# Minibinder against an HU family DNA-binding protein from Bacteroidota

The target is an HU family DNA-binding protein from Bacteroidota; the sequence used may be one domain of it.

Target sequence: MNKADLIAAMAAESGLSKVDSKKALDAFLAATTKALKKGERVTLVGFGSFVVGKRGERTGRNPRTGATIKIKAKKVVKFRPSIKL

Starting binder sequence: SSDDDKKKLMDLAFILLMIAGLIALALKKDNDDDDEIDFEVEMLLDPDDADEIKEDAKKNVKKLEKAVKKHGGSPKAQKLLKGAKAIVKEIEKV

A model of the two together, with the target as the first chain:
């Protein structure tokens, strides 16, 4: 299933056109990404949650001086399937 | 452009996370209320390098394969796993 296949499936399930289904998917991706970049959690009850985490944060050393340096973490999004509440 | 490629990669990688959710739902239905469906997939949120997104996508598919195998993957879960693998192939083409 690629993006086009997903759009077609959304159109079939919703009764919307493929054009409107593409708009809805693109809006979902943009809105969710924007919220996550702000550090917000996105929770879809019954499906799962998108949570911001960090990757690669660690303490390193400058090999020339031996000084402790902090290697900057990169933001990741983690998806956790939710248990029905 | 490079920015358009990064957006395309981010969209595809995010869709892979959504498919992971669909697999989890399928496995949960198949495995009763014991609910040992406990996996987490992740992707880089702000990639400077497309290779890191591609690596994340491959790692995510490996996690999904393990989950489907562990929980006696139904035909629906296996079909969704094929979809996840197709998304990774699209990611690799970018």
């Amino acid at each position: 299933m690629n993006k086009a296949d997903l759009i077609a499936a959304m159109a079939a399930e919703s009764g919307l056109s493929k054009v409107d289904s593409k708009k809805a998917l693109d809006a979902f991706l943009a809105a969710t990404t924007k919220a996550l970049k702000k550090g917000e959690r996105v929770t879809l009850v019954g499906f799962g949650s998108f949570v911001v985490g960090k990757r690669g944060e660690r303490t390193g050393r400058n090999p020339r001086t031996g000084a402790t340096i902090k290697i900057k973490a990169k933001k990741v999004v983690k998806f956790r399937p939710s248990i029905k509440l | 452009s490079s920015d358009d490629d990064k957006k395309k990669l981010m969209d595809l990688a995010f869709i892979l996370l959504m498919i992971a959710g669909l697999i989890a739902l399928a496995l949960k239905k198949d495995n009763d209320d014991d609910d040992e469906i406990d996996f987490e997939v992740e992707m880089l949120l702000d990639p400077d390098d497309a290779d890191e997104i591609k690596e994340d996508a491959k790692k995510n598919v490996k996690k999904l394969e393990k989950a489907v195998k562990k929980h006696g993957g139904s035909p629906k879960a296996q079909k969704l796993l094929k979809g996840a693998k197709a998304i990774v192939k699209e990611i690799e083409k970018v």

All structures and all changes in binding described here come from computation; none has been measured.

## 1. Glu40 to Gln with Leu44 to Tyr

For the Glu40 to Gln, Leu44 to Tyr variant, the predicted binding affinity declines. The starting binder remains the parent sequence.

Glu40 lies in the binder loop leading into strand 1. In the parent it rests against target Lys78 and Arg80 and forms a salt bridge with Arg80. Gln40 only grazes both residues, and the salt bridge is gone. Leu44, in strand 1, touches target Lys74, and Tyr44 keeps that contact. Nearby, binder Met43 loses its packing against target Val77. A neutral side chain probably suits this basic patch less well than an acidic one, but the two substitutions were made together, so neither can be held solely responsible.

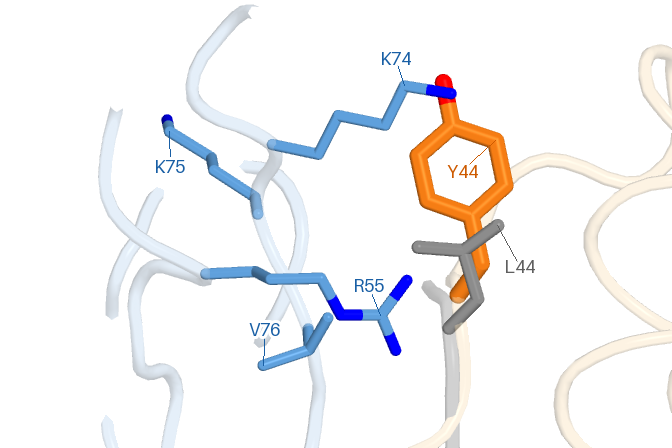
Leu44 to Tyr in close-up, with the old side chain in gray, the new one in orange and target residues Arg55, Lys74, Lys75 and Val76 in blue. Throughout, dashed lines are the polar contacts of just the one model drawn; the description keeps to bonds found in a majority of the models.

## 2. Leu17 to Tyr

With Leu17 to Tyr, the overall complex seems more tightly bound, by prediction. This mutant becomes the parent sequence.

Leu17 sits in binder helix 1, against target Phe50 and Phe79. Tyr17 keeps both neighbors, adds contact with target Val77, and forms a side-chain hydrogen bond to that residue's backbone. Around it, binder Met18 gains contacts with target Phe47 and Phe50, and Asp49 gains one with Lys74. There are losses too: Asp11 leaves Leu29, Ile15 leaves Leu6, and Met43 leaves Val77. The likely advantage is that tyrosine offers an aromatic ring to a greasy, aromatic surface while its hydroxyl allows a polar contact that leucine cannot make.

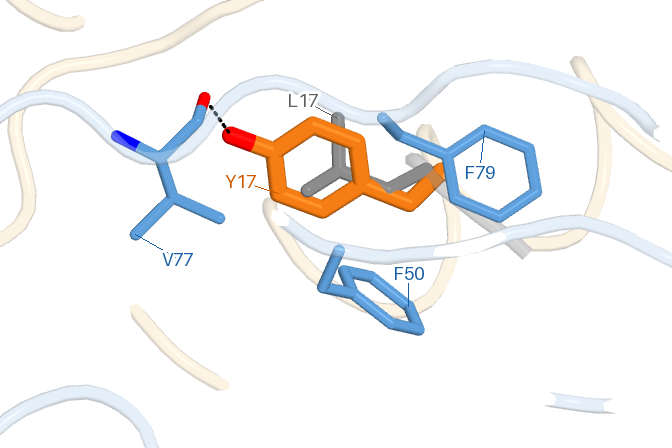
Leu17 to Tyr, shown with target residues Phe50, Val77 and Phe79.

## 3. Phe14 to Ala

With Phe14 to Ala, the binder appears, in the model, to bind the target less tightly. The parent sequence stays as it was, with Tyr17.

Phe14 is one helical turn before Tyr17 in helix 1. Its ring packs against target Leu29, Thr32 and Phe50. Ala14 retains only a marginal touch on Leu29, and binder Met18 loses its contacts with Phe47 and Phe50. The simplest inference is size: a methyl group is too small to fill the space that the phenylalanine ring occupied.

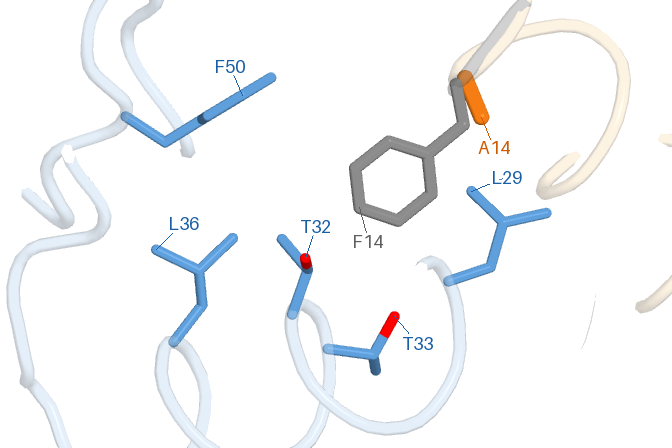
Phe14 to Ala, shown with target residues Leu29, Thr32, Thr33, Leu36 and Phe50.

## 4. Lys28 to Gln

For the Lys28 to Gln variant, the predicted binding affinity improves, and this mutant is the new parent sequence.

Lys28 is near the end of helix 1 and has no steady contact with the target. Gln28 packs against target Ile83 and Leu85, in the stretch at the target's C-terminal end. Glutamine is neutral but still polar, and long enough to reach these residues. That combination may suit a spot where greasy side chains sit beside a lysine, target Lys84.

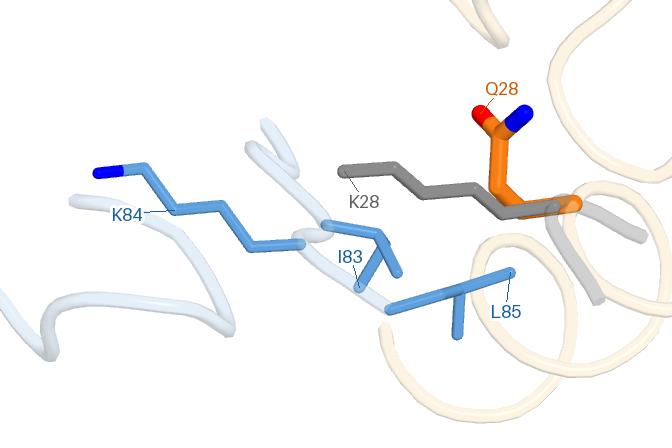
Lys28 to Gln, shown with target residues Ile83, Lys84 and Leu85.

## 5. Lys29 to Val

With Lys29 to Val, the overall complex seems more loosely bound, by prediction. The parent sequence, with Tyr17 and Gln28, is retained.

Lys29 neighbors Gln28 at the end of helix 1 and lies against target Leu85. Val29 touches the same leucine, so the direct contact survives. Farther along the helix, binder Phe14 gains target Phe28 while Met18 loses it. These shifts roughly offset each other, and the contacts do not explain the decline.

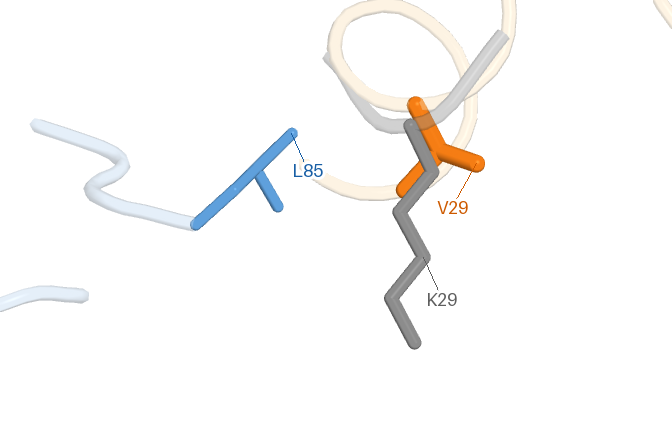
Lys29 to Val, shown with target residue Leu85.

## 6. Phe39 to Val

With Phe39 to Val, the binder is predicted to bind the target much less tightly. The parent sequence is unchanged.

Phe39 is in the loop before strand 1, where its ring packs on target Pro81. Val39 has only marginal contact with Phe79, Arg80 and Pro81. Elsewhere, binder Leu22 loses target Met1 and Glu42 loses Val76. A proline makes a good partner for a flat aromatic ring, and the smaller valine probably covers too little of it.

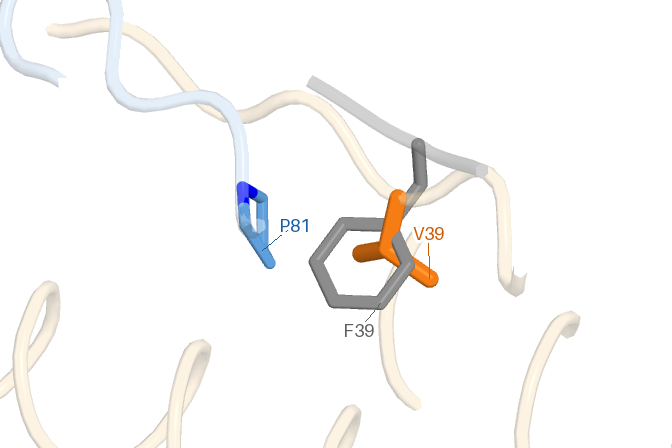
Phe39 to Val, shown with target residue Pro81.

## 7. Glu40 to Leu

For the Glu40 to Leu variant, the predicted binding affinity declines sharply, so the parent sequence carries on.

This substitution tests position 40 alone. Glu40 packs on target Lys78 and forms a salt bridge with Arg80. With Leu40, the model does not settle on a trustworthy arrangement, so its new contacts cannot be read. The chemistry still suggests a reason: leucine brings no negative charge to a site lined by a lysine and an arginine. That agrees with the weaker prediction for the earlier double mutant carrying Gln40.

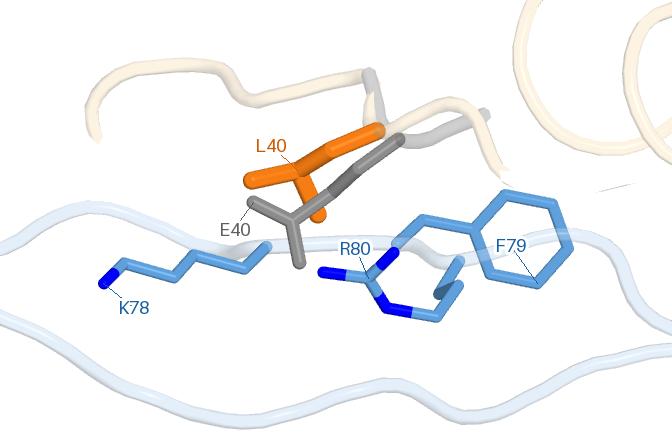
Glu40 to Leu, shown with target residues Lys78, Phe79 and Arg80.

## 8. Gln28 to Met

With Gln28 to Met, the overall complex seems more loosely bound in the prediction. Gln28 stays in the parent sequence.

Gln28 packs on target Ile83 and Leu85. Met28, although similar in length and more hydrophobic, makes no steady contact with the target. Binder Leu25 picks up target Phe47, which evidently does not compensate. Length alone therefore seems insufficient here; the polar end of glutamine probably matters as well.

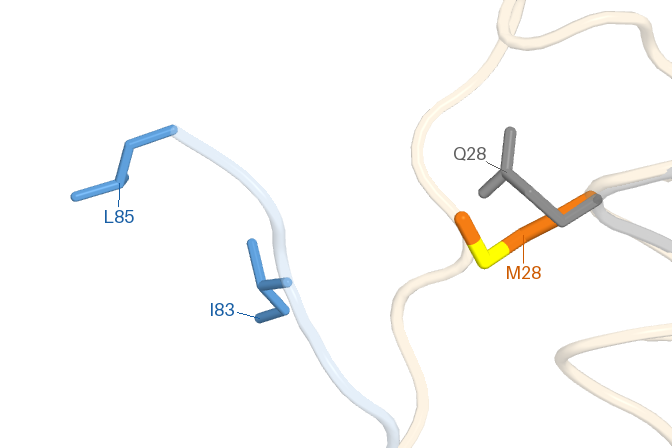
Gln28 to Met, shown with target residues Ile83 and Leu85.

## 9. Gln28 to Asn

With Gln28 to Asn, the binder appears to bind the target far less tightly, again by prediction. The parent sequence is kept.

Asn28 has the same amide group as Gln28 on a shorter side chain. It still reaches target Ile83 but loses Leu85. Other contacts change in both directions: binder Asp11, Ala20 and Leu22 gain Leu29, Phe79 and Phe47 respectively, while Leu22 loses Met1 and Glu42 loses Val76. Reduced reach is a reasonable partial explanation, though losing one neighbor hardly accounts for so large a drop.

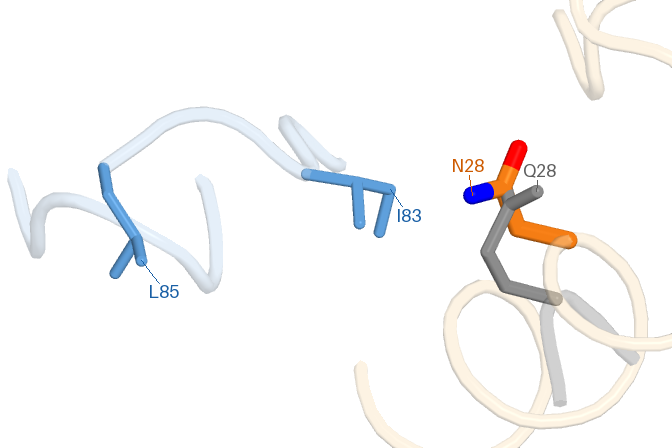
Gln28 to Asn, shown with target residues Ile83 and Leu85.

## 10. Gly21 to Glu

For the Gly21 to Glu variant, the predicted binding affinity falls steeply, and the parent sequence stays in place.

Gly21 is in helix 1, lightly touching target Phe47, Phe79 and Ile83. Glu21 packs more fully on the two phenylalanines, so this mutant gains direct contact and still fares badly. Nearby, binder Met18 loses Phe50, Leu22 loses Met1, and Glu42 loses Val76. The probable cause is a bulky, charged group placed against a hydrophobic surface where the parent has no side chain at all.

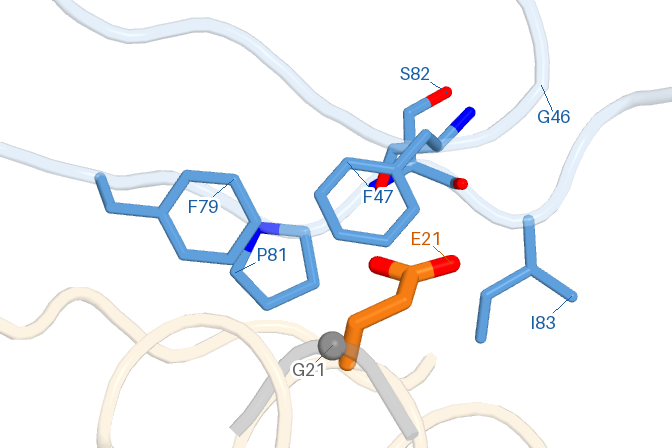
Gly21 to Glu, shown with target residues Gly46, Phe47, Phe79, Pro81, Ser82 and Ile83.

## 11. Asp49 to Glu

With Asp49 to Glu, the overall complex seems more loosely bound, according to the model. Asp49 remains in the parent sequence.

Asp49 lies in the loop after strand 1, where it both packs on target Lys74 and forms a salt bridge with it. Glu49 keeps the salt bridge but loses the packing, and binder Glu42 loses contact with Val76. Since the charge is the same, the extra length of glutamate may be what fits less snugly.

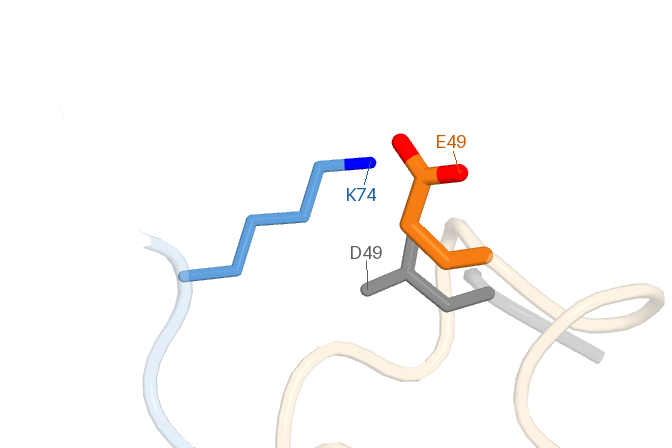
Asp49 to Glu, shown with target residue Lys74.

## 12. Leu22 to Met with Val41 to Ile

With Leu22 to Met and Val41 to Ile, the binder appears to bind the target more tightly, by prediction. The double mutant becomes the parent sequence.

Leu22, in helix 1, packs on target Met1, and Met22 does the same. Val41, in strand 1, packs on target Phe79 and pairs with it backbone to backbone; Ile41 preserves both interactions. The gains appear elsewhere: binder Phe14 reaches Phe28, Ala20 reaches Phe79, and Leu25 reaches Phe47. Both new side chains stay hydrophobic, which suits their neighbors, but the pair was never separated, so the credit cannot be divided.

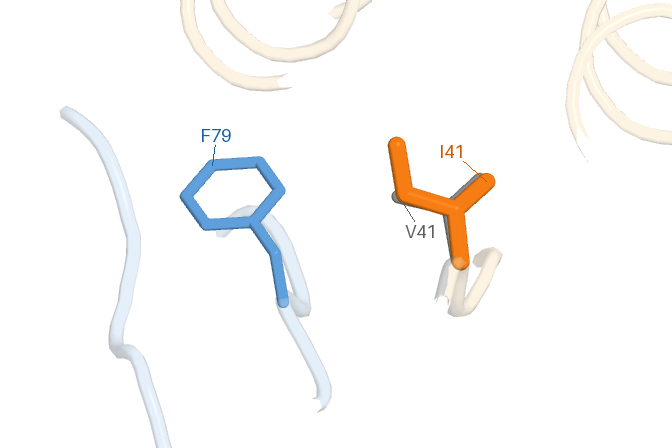
Val41 to Ile, shown with target residue Phe79.

## 13. Tyr17 to Val

For the Tyr17 to Val variant, the predicted binding affinity drops markedly. The parent sequence keeps Tyr17.

Tyr17 packs on target Phe50, Val77 and Phe79, with its side chain hydrogen bonded to the backbone of Val77. Val17 still touches the two phenylalanines but loses Val77 and the hydrogen bond. Binder Phe14 also loses Phe28, and Met18 loses Phe50, despite a few gains elsewhere. Valine has neither the ring nor the hydroxyl, which fits the earlier improvement when tyrosine replaced leucine here.

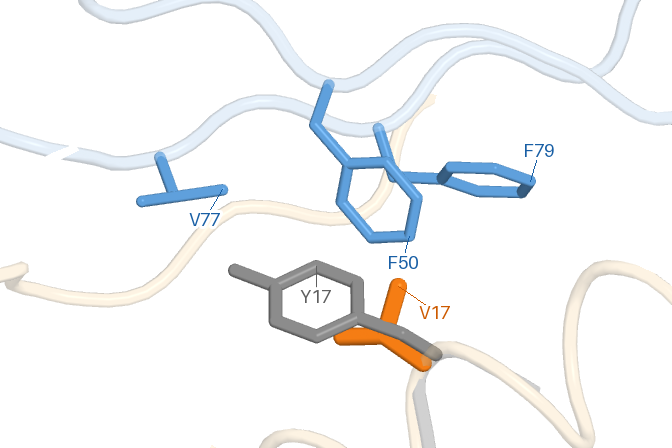
Tyr17 to Val, shown with target residues Phe50, Val77 and Phe79.

## 14. Asp38 to Glu

With Asp38 to Glu, the overall complex seems just as tightly bound, by prediction. Without a gain, the parent sequence stands.

Asp38 is in the loop before strand 1 and forms a salt bridge with target Arg80. Glu38 has no steady contact with the target. Meanwhile, neighboring binder Glu40 gains packing on Arg80, which may offset the loss, since the arginine still has an acidic partner.

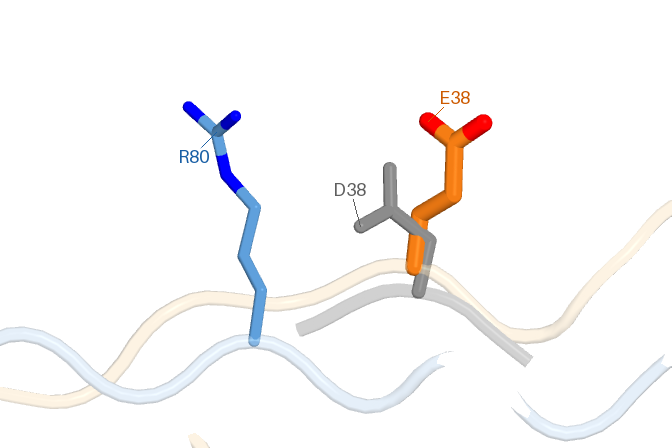
Asp38 to Glu, shown with target residue Arg80.

## 15. Glu36 to Ser with Phe39 to Met

With Glu36 to Ser and Phe39 to Met, the binder is predicted to bind the target much less tightly, so neither substitution enters the parent sequence.

Glu36, in the same loop, packs on target Ser82 and Lys84, and its side chain hydrogen bonds to the backbone of Ile83. Ser36 has no steady contact with the target. Met39 retains Phe39's packing on Pro81. The salt bridge between binder Asp38 and Arg80 also disappears. The short serine probably cannot replace what glutamate does, but the substitutions came together, and losing the aromatic ring may contribute.

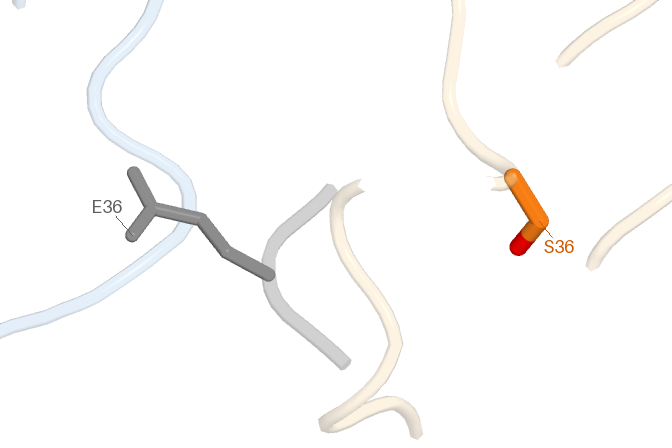
Glu36 to Ser, with the old binder laid onto the new pose; no target residue is close enough to be drawn.

## 16. Phe14 to His

For the Phe14 to His variant, the predicted binding affinity declines severely, leaving the parent sequence as it was.

Phe14 packs on target Phe28, Leu29 and Thr32. His14 keeps Leu29 and gains a hydrogen bond to Thr32, but loses Phe28. Binder Met18 loses Phe50, and the hydrogen bonds from Asp34 to Lys84 and from Glu36 to Ile83 vanish as well. Histidine is aromatic but more polar than phenylalanine, so it is probably a poorer match for this largely hydrophobic pocket.

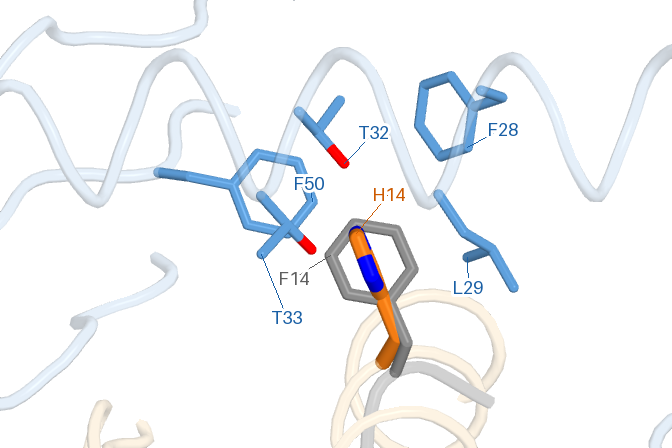
Phe14 to His, shown with target residues Phe28, Leu29, Thr32, Thr33 and Phe50.

## The best design

The overall best is the parent sequence from the last comparison. It carries Leu17 to Tyr, Leu22 to Met, Lys28 to Gln and Val41 to Ile, and is predicted to bind far more tightly than the starting binder.

Final binder sequence: SSDDDKKKLMDLAFILYMIAGMIALALQKDNDDDDEIDFEIEMLLDPDDADEIKEDAKKNVKKLEKAVKKHGGSPKAQKLLKGAKAIVKEIEKV

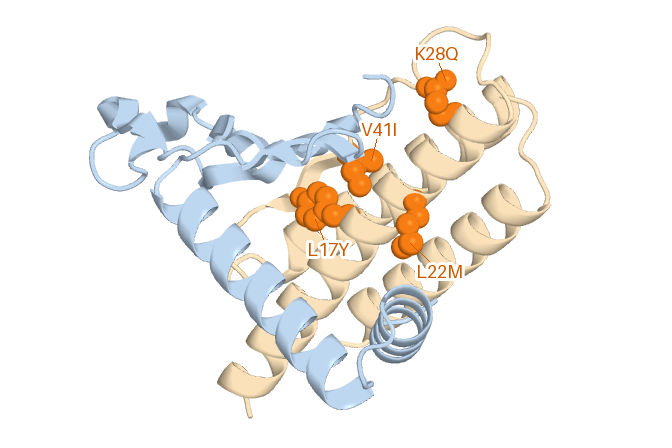
The whole final complex, with the target in pale blue, the binder in pale orange and the side chains that differ from the start as orange spheres.

## What this target wants from a binder

The predictions favor a hydrophobic helix face with one well-placed polar group. Position 14 wants a full phenylalanine ring against target Phe28, Leu29 and Thr32; alanine and histidine both fare worse. Position 17 favors tyrosine over leucine and valine, combining ring contacts with a hydrogen bond to the backbone of Val77. Position 21 is best left as glycine rather than filled with glutamate.

At the end of helix 1, position 28 favors glutamine. Lysine, methionine and asparagine all do worse, so neutrality, polarity and reach seem to matter together. Position 29 is better as lysine than valine, for reasons the contacts do not show.

The loop before strand 1 should keep its acids facing the target's basic residues. Glu40 matters most clearly, because leucine alone is strongly disfavored there. At position 38, aspartate and glutamate are predicted to serve equally well. Glu36 looks useful, but was tested only alongside a change at Phe39. Phe39 itself should stay large and aromatic over Pro81: valine is much worse, while the evidence on methionine is clouded by its partner. After the strand, Asp49 is preferred to the longer glutamate beside Lys74.

Met22 and Ile41 are worth keeping as a pair, since their separate contributions are unknown. The main things to avoid are shrinking the aromatic anchors, neutralizing Glu40, and putting charge against the target's phenylalanines. A new contact is not enough by itself: Glu21 and His14 each gained one and were still predicted to bind much less tightly.